Client: What surface does this 72-residue minibinder cover on its target, a DUF1330 domain-containing protein from Cellvibrionales?

Target: MSETLHVDSIEPSAEQLKALQAIDPEGPFHFVNFLAFKDEAEYPAEHKLAKAKLSGSDAYDKYGAVALAQIIQRGGRLITLNTVELEVIGSSGPWHRVATMEYPNIAAFLDMIADPVYQQALVHRDAGLKDTIVLVTRPQLKAPIG

Starting binder: MAEKFLDAMENSKGRPSVDELHELARFFILFVEDLIDEPLDVPGLYAEAGRGKTPQEVVRYARELARKEFGI

A model of the two together, with the target as the first chain:
């Protein structure tokens, strides 16, 4: 069985973007990101960080910081940022982090990915991220029970 | 954008702990570094703000440095 279920991409396909645009756009939505990092970041040879030998997660954090700022700017929130300890059931991984980001609506997400500042930060995501699954979910409960 | 990030840290409905605020401050510094395309002197930031400063004070100092030195 494969260690991951996705085939070639850490980015949405055209079909996935079309499907995203077709759902009821009113939120809030929780984007649940499963993240696996490269051991060492891989930047294009001309990039000033190409020789820095950053870990994959350190490189990804450079992108993540920009993404978080962009989300907050658009009325979103960071919901959880979790280190993965182990897979208790299943074998979809290995995963290193699960991060949940809240967007007020789909338009906020689409506006973010079109933003030039966000797009310029993608070099860090590409450099650090080995594998990902991103699920668009709707919260059924607003607060924890317990 | 920087102002909204700082506001989110200070007025978060999640009530982050001091350690979580330090992590958010680290993300803010990374965001500023990307925006100016320059490394910030992180040890200098902590030396100016003092090691006992709150995460919010570190972020505010980094924001002021970015504005003063880089015009953002």
């Amino acid at each position: 069985m494969s260690e991951t279920l996705h085939v070639d991409s850490i980015e949405p396909s055209a079909e996935q973007l079309k499907a995203l645009q077709a759902i009821d756009p009113e939120g809030p939505f929780h984007f649940v990101n499963f993240l696996a990092f490269k051991d060492e970041a891989e930047y294009p040879a001309e990039h000033k960080l190409a020789k820095a030998k950053l870990s994959g997660s350190d490189a990804y954090d450079k992108y993540g910081a920009v993404a978080l700022a962009q989300i907050i700017q658009r009325g979103g929130r960071l919901i959880t940022l979790n280190t993965v300890e182990l897979e208790v059931i299943g074998s979809s991984g290995p995963w290193h982090r699960v991060a949940t980001m809240e967007y007020p609506n789909i338009a906020a997400f689409l506006d973010m990915i079109a933003d030039p500042v966000y797009q310029q930060a993608l070099v860090h995501r590409d450099a650090g991220l080995k594998d990902t699954i991103v699920l668009v979910t709707r919260p059924q409960l607003k607060a924890p029970i317990g | 954008m920087a102002e909204k990030f700082l506001d989110a840290m200070e007025n978060s409905k999640g009530r982050p702990s001091v350690d979580e605020l330090h992590e958010l401050a680290r993300f803010f510094i990374l965001f500023v570094e990307d925006l100016i395309d320059e490394p910030l002197d992180v040890p200098g930031l902590y030396a100016e703000a003092g090691r006992g400063k709150t995460p919010q004070e570190v972020v505010r100092y980094a924001r002021e440095l970015a504005r003063k030195e880089f015009g953002i």

Consultant: A mostly helical face, where alanines and larger aliphatic side chains lie beside charged and polar ones. All structures and outcomes here are computed predictions, and none is an experimental measurement.

The binder's first helix sets Phe5 and Ala8 against the target around Ile72. Its second helix lays Phe27, Leu30, Phe31 and Asp34 along the target's stretch from Asp61 to Ala69. Binder Arg26 and Asp37 form salt bridges with target Asp61 and Lys48, respectively.

Client: Is binding lost with p.Met1Ser + p.Phe31Asn?

Consultant: Yes, predicted binding declines from the start. Binder Met1 originally rests on target Ala69 and Gln73, and Phe31 covers target Ala65, Val66 and Ala69. The mutant cannot be placed reliably. Polar asparagine probably suits that nonpolar patch poorly, though either replacement could be responsible.

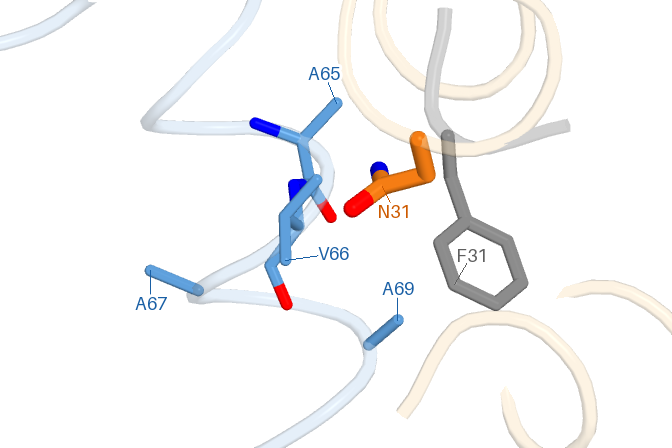
The p.Phe31Asn replacement is overlaid on the earlier pose, with the old side chain gray, the new one orange, and target Ala65, Val66 and Ala69 blue. The close-ups each come from a single predicted structure, whose polar contacts are dashed; some don't hold up in repeat predictions, and the text doesn't count them.

Client: Evaluate the effect of p.Phe27Val on affinity for the target.

Consultant: Predicted affinity decreases. The binder's Phe27 ring spans target Asp61, Ala65 and Leu81, and with valine no dependable binding arrangement emerges. The shorter side chain is still hydrophobic, but probably cannot reach across that space.

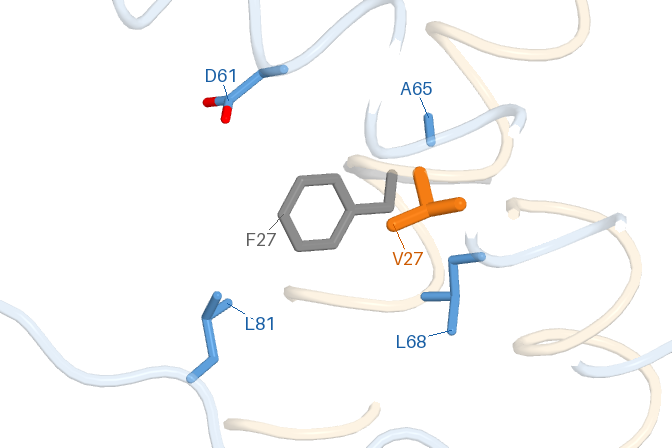
The p.Phe27Val replacement is laid onto the earlier pose beside target Asp61, Ala65, Leu68 and Leu81.

Client: Does p.Phe5Tyr + p.Phe27His make this a better binder?

Consultant: No, a worse one is predicted, and its position is uncertain. Binder Phe5 normally lies against target Leu68, Ala69 and Ile72. Both replacements keep a ring but bring polar atoms to largely nonpolar contacts, a plausible cost that cannot be assigned to either alone.

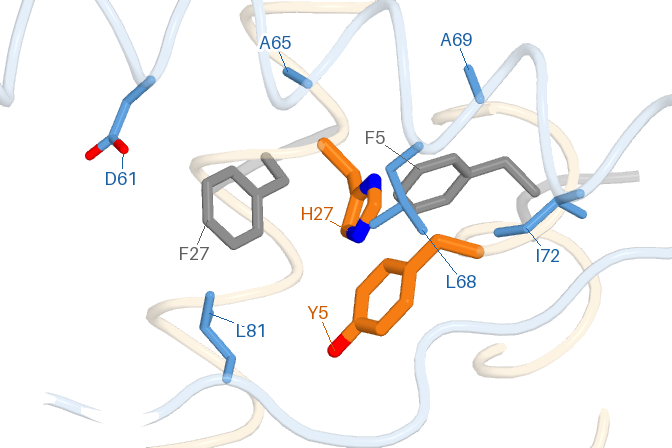
The p.Phe5Tyr + p.Phe27His mutant is overlaid on the earlier pose near target Asp61, Ala65, Leu68, Ala69, Ile72 and Leu81.

Client: How does p.Asp34Phe alter the way the binder recognises the target?

Consultant: Predicted recognition improves greatly. Binder Asp34 meets only target Val66, whereas phenylalanine keeps that contact and reaches target Gln120, Ala121 and His124. The likely benefit comes from covering more surface while removing a charge beside a valine. This mutant becomes the current lead.

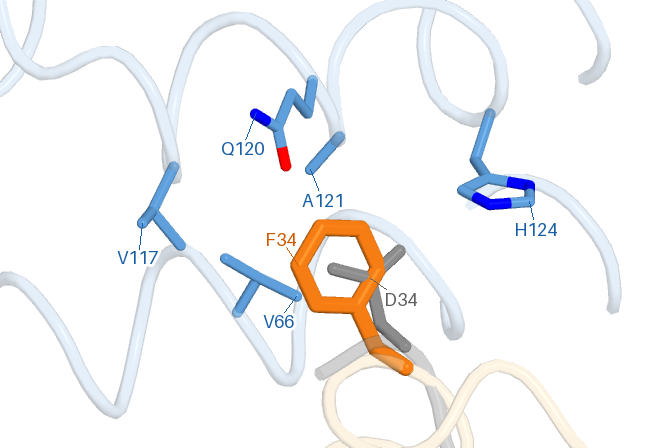
The p.Asp34Phe replacement appears with target Val66, Val117, Gln120, Ala121 and His124.

Client: Is binding lost with p.Leu30Asn + p.Phe31Met?

Consultant: Yes, modelled binding falls below the current lead's. Binder Leu30 sits against target Asp61, but asparagine only grazes it and nearby Lys62 and Ala65. Binder Met31 merely brushes target Ala65 and Ala69, losing Val66. Binder Phe27 also trades target Asp61 for Gly64 and Leu68. Looser packing along the second helix may explain the decline.

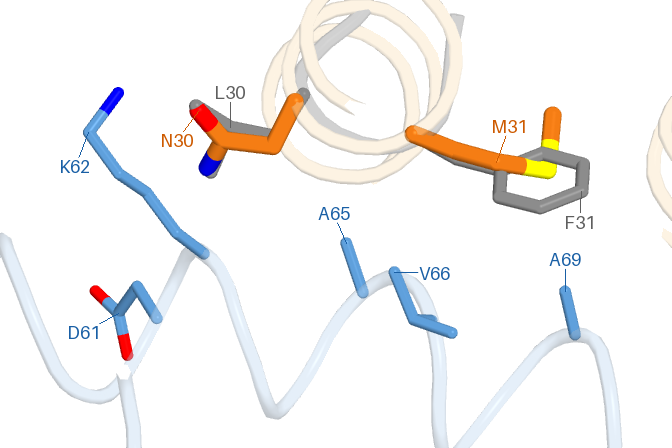
The p.Leu30Asn + p.Phe31Met replacements are shown with target Asp61, Lys62, Ala65, Val66 and Ala69.

Client: Evaluate the effect of p.Arg26Asn on affinity.

Consultant: Computed affinity decreases. The salt bridge from binder Arg26 to target Asp61 disappears, and asparagine finds no lasting partner. It presumably lacks both the reach and the positive charge this acidic spot favors.

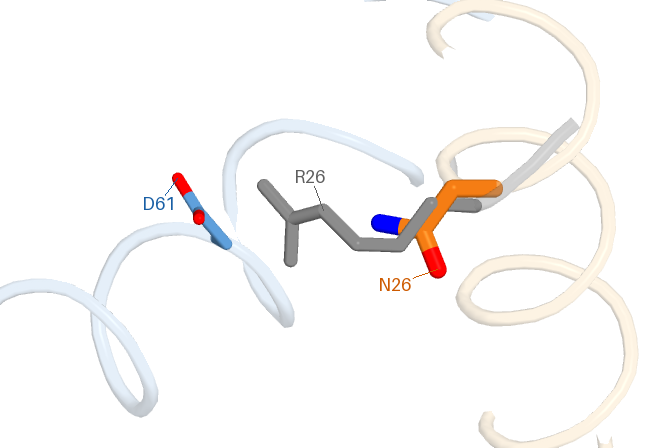
The p.Arg26Asn replacement is drawn with target Asp61.

Client: Does p.Arg26Val + p.Leu30Ala make a better binder?

Consultant: No, a far worse one by prediction, with no trustworthy placement. Both original binder residues contact target Asp61, so shortening them probably removes the charge pairing and its neighboring packing together.

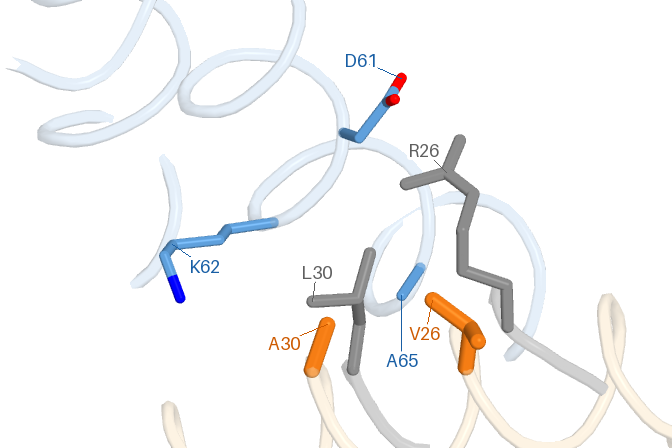
The p.Arg26Val + p.Leu30Ala replacements appear with target Asp61, Lys62 and Ala65.

Client: How does p.Asp7Glu + p.Lys68Glu alter recognition?

Consultant: Predicted recognition is essentially unchanged. These binder positions, in the first and fourth helices, make no persistent target contact before or after, which may be why even a charge reversal is tolerated. Neither replacement is carried forward.

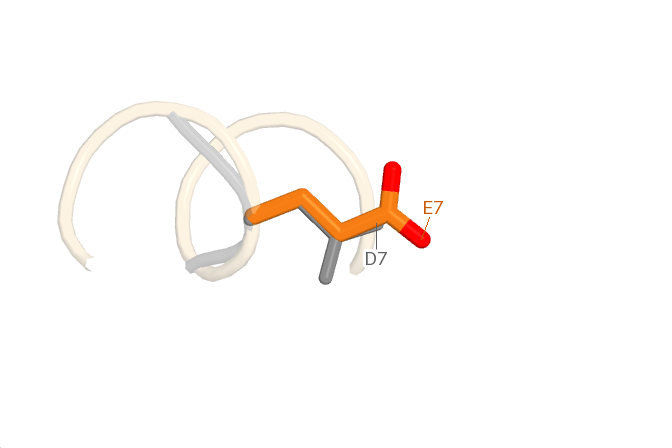
The p.Asp7Glu replacement is shown with no target residue close enough to draw.

Client: Is binding lost with p.Glu33Trp?

Consultant: Yes, expected binding declines sharply. Binder Glu33, on the second helix, only skims target Lys62, yet the mutant has no reliable fit. That light contact hardly explains so large a drop, though lost charge attraction or tryptophan's bulk might contribute.

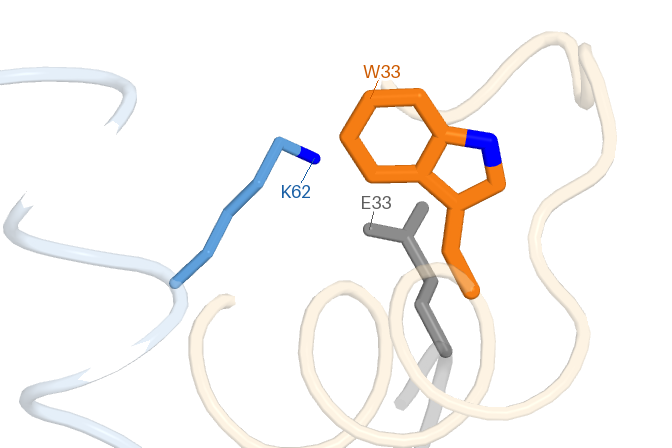
The p.Glu33Trp replacement is laid onto the earlier pose beside target Lys62.

Client: Evaluate the effect of p.Met1Ser + p.Arg26Phe on affinity.

Consultant: Predicted affinity decreases greatly. In the current lead, binder Met1 lies on target Ala69 and Gln70, and binder Arg26 pairs with target Asp61. The mutant's docking is unresolved. Phenylalanine cannot form that salt bridge and serine offers less packing surface, but their shares of the loss are unknown.

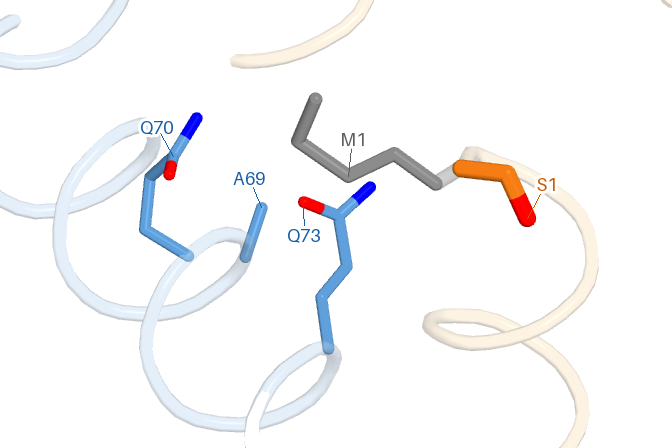
The p.Met1Ser replacement appears with target Ala69, Gln70 and Gln73.

Client: Does p.Phe5Arg make a better binder?

Consultant: No, a much worse one is predicted. Arginine holds none of the ring's contacts with target Leu68, Ala69 and Ile72. The binder shifts, and its Met1, Lys4 and Ala8 leave target Ala69, Gln73 and Ile72, respectively. A charge facing this hydrophobic patch seems to unseat the first helix.

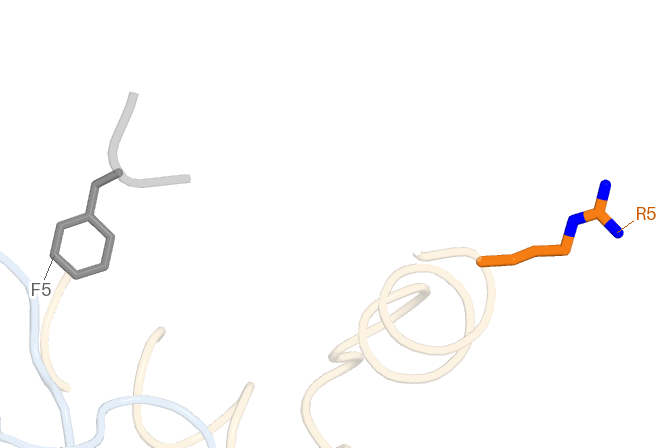
The p.Phe5Arg replacement is shown with the old binder laid onto the new pose and no target residue near enough to draw.

Client: How does p.Leu24Trp + p.Phe31Leu alter recognition?

Consultant: Modelled recognition improves. On the binder's second helix, Leu24 scarcely reaches target Leu78, while tryptophan settles against target Leu68, Ile72 and Leu78. Binder Leu31 keeps target Val66 and Ala69 but gives up Ala65. Elsewhere, binder Phe27 gains target Gly64 and binder Glu33 forms a salt bridge with target Lys62, while binder Asp37 loses a backbone hydrogen bond to target Lys48. Tryptophan's wider hydrophobic coverage is a plausible cause, but neither replacement is tested alone. Both join Phe34 in the current lead.

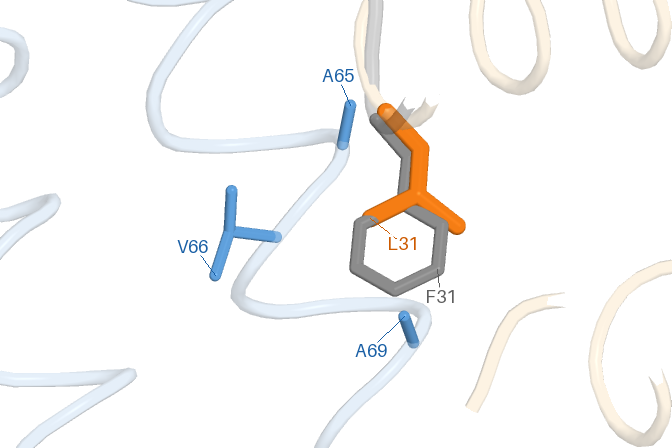
The p.Phe31Leu replacement is drawn with target Ala65, Val66 and Ala69.

Client: Is binding lost with p.Lys4Thr + p.Phe5Ala?

Consultant: Yes, predicted binding drops steeply. Binder Lys4 leans on target Gln73, which threonine only brushes. Binder Phe5 covers target Leu68 and Ala69, whereas alanine just grazes Ala69 and Gln73. Binder Met1 also loses target Ala69. New contacts from binder Met9 to target Ala65 and binder Ser12 to target Ile72 apparently cannot make up for the smaller side chains.

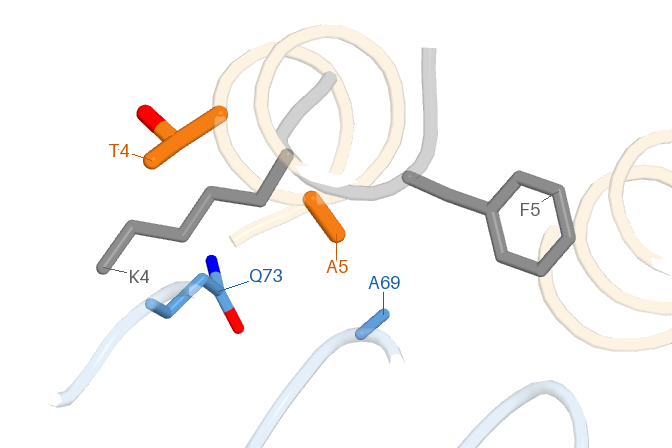
The p.Lys4Thr + p.Phe5Ala replacements appear near target Ala69 and Gln73, with the old binder laid onto the new pose.

Client: Evaluate the effect of p.Phe27Glu + p.Glu33Asp on affinity.

Consultant: Computed affinity decreases greatly, and no convincing complex emerges. Binder Phe27 lies against target Asp61, Gly64, Ala65 and Leu81, so glutamate would put a negative charge beside another acid and nonpolar groups. The shorter Asp33 may also weaken the binder's bridge to target Lys62.

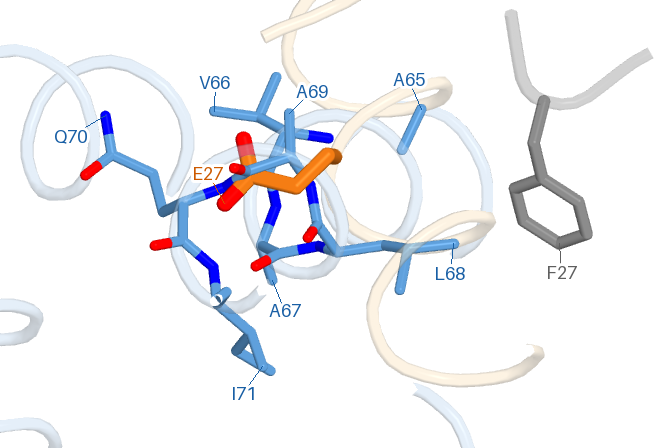
The p.Phe27Glu replacement is overlaid on the earlier pose with target residues Ala65 through Ile71.

Client: Does p.Leu21Met + p.Gly52Leu make a better binder?

Consultant: Yes, it is predicted to. Neither binder position, 21 in the second helix or 52 in a loop, holds a target contact before or after. However, binder Arg26 gains a salt bridge with target Asp58, and binder Phe27 gains target Leu68. The effect may be indirect, and the contacts do not reveal how it arises. Both replacements enter the current lead.

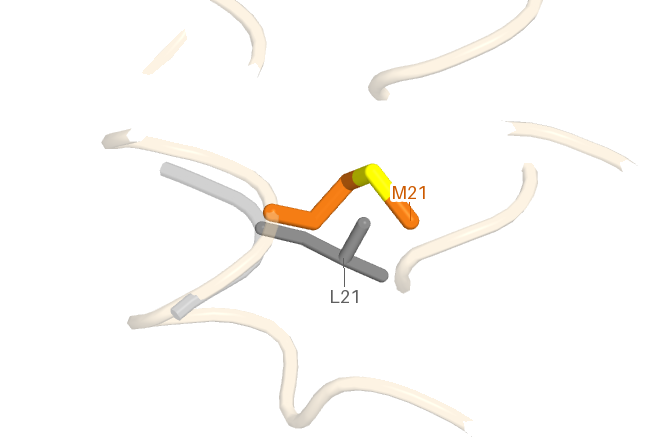
The p.Leu21Met replacement is shown with no target residue within drawing range.

Client: How does p.Phe27Val + p.Glu33Tyr alter recognition?

Consultant: Predicted recognition worsens greatly, leaving the binder's placement in doubt. It loses the ring that meets target Asp61, Ala65, Leu68 and Leu81, along with the charge that pairs with target Lys62. Valine alone is unfavorable in the starting binder, so it probably contributes here.

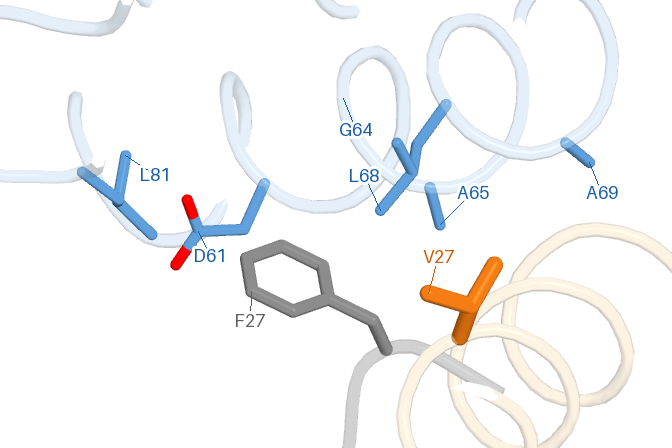
The p.Phe27Val replacement appears with target Asp61, Gly64, Ala65, Leu68, Ala69 and Leu81.

Client: Which design ranks best overall?

Consultant: The one carrying p.Leu21Met + p.Leu24Trp + p.Phe31Leu + p.Asp34Phe + p.Gly52Leu. Its predicted binding is far better than the starting binder's, and its interface is modelled with confidence.

Its sequence: MAEKFLDAMENSKGRPSVDEMHEWARFFILLVEFLIDEPLDVPGLYAEAGRLKTPQEVVRYARELARKEFGI

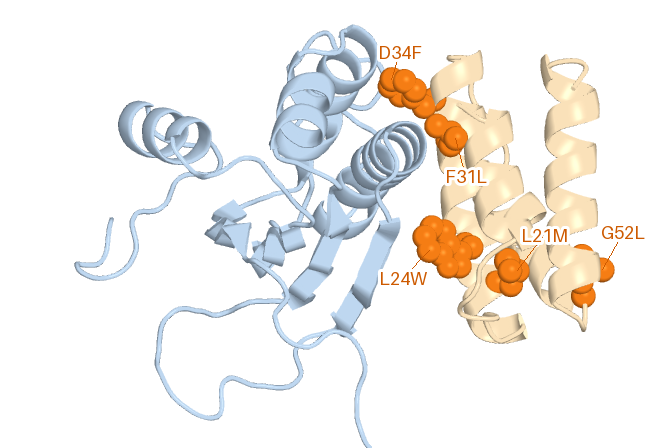
The whole final complex shows the target in pale blue and the binder in pale orange, with side chains that differ from the start as orange spheres.

Client: What does this target want from a binder?

Consultant: The predictions favor broad hydrophobic coverage. That means phenylalanine at binder position 5 for target Leu68, Ala69 and Ile72, at 27 for target Ala65 and Leu81, and at 34 to reach from target Val66 to Ala121. Binder Trp24 with Leu31, and Met21 with Leu52, are supported only as pairs. Keeping binder Met1, Lys4 and Leu30 looks prudent, though that evidence also comes from combined replacements.

Beside this patch, the predictions favor complementary charges: binder Arg26 for target Asp58 and Asp61, and binder Glu33 for target Lys62. They disfavor shrinking the binder's side chains at 5 and 27 or making them polar or charged, removing the positive charge at 26, and placing a bulky aromatic at 33.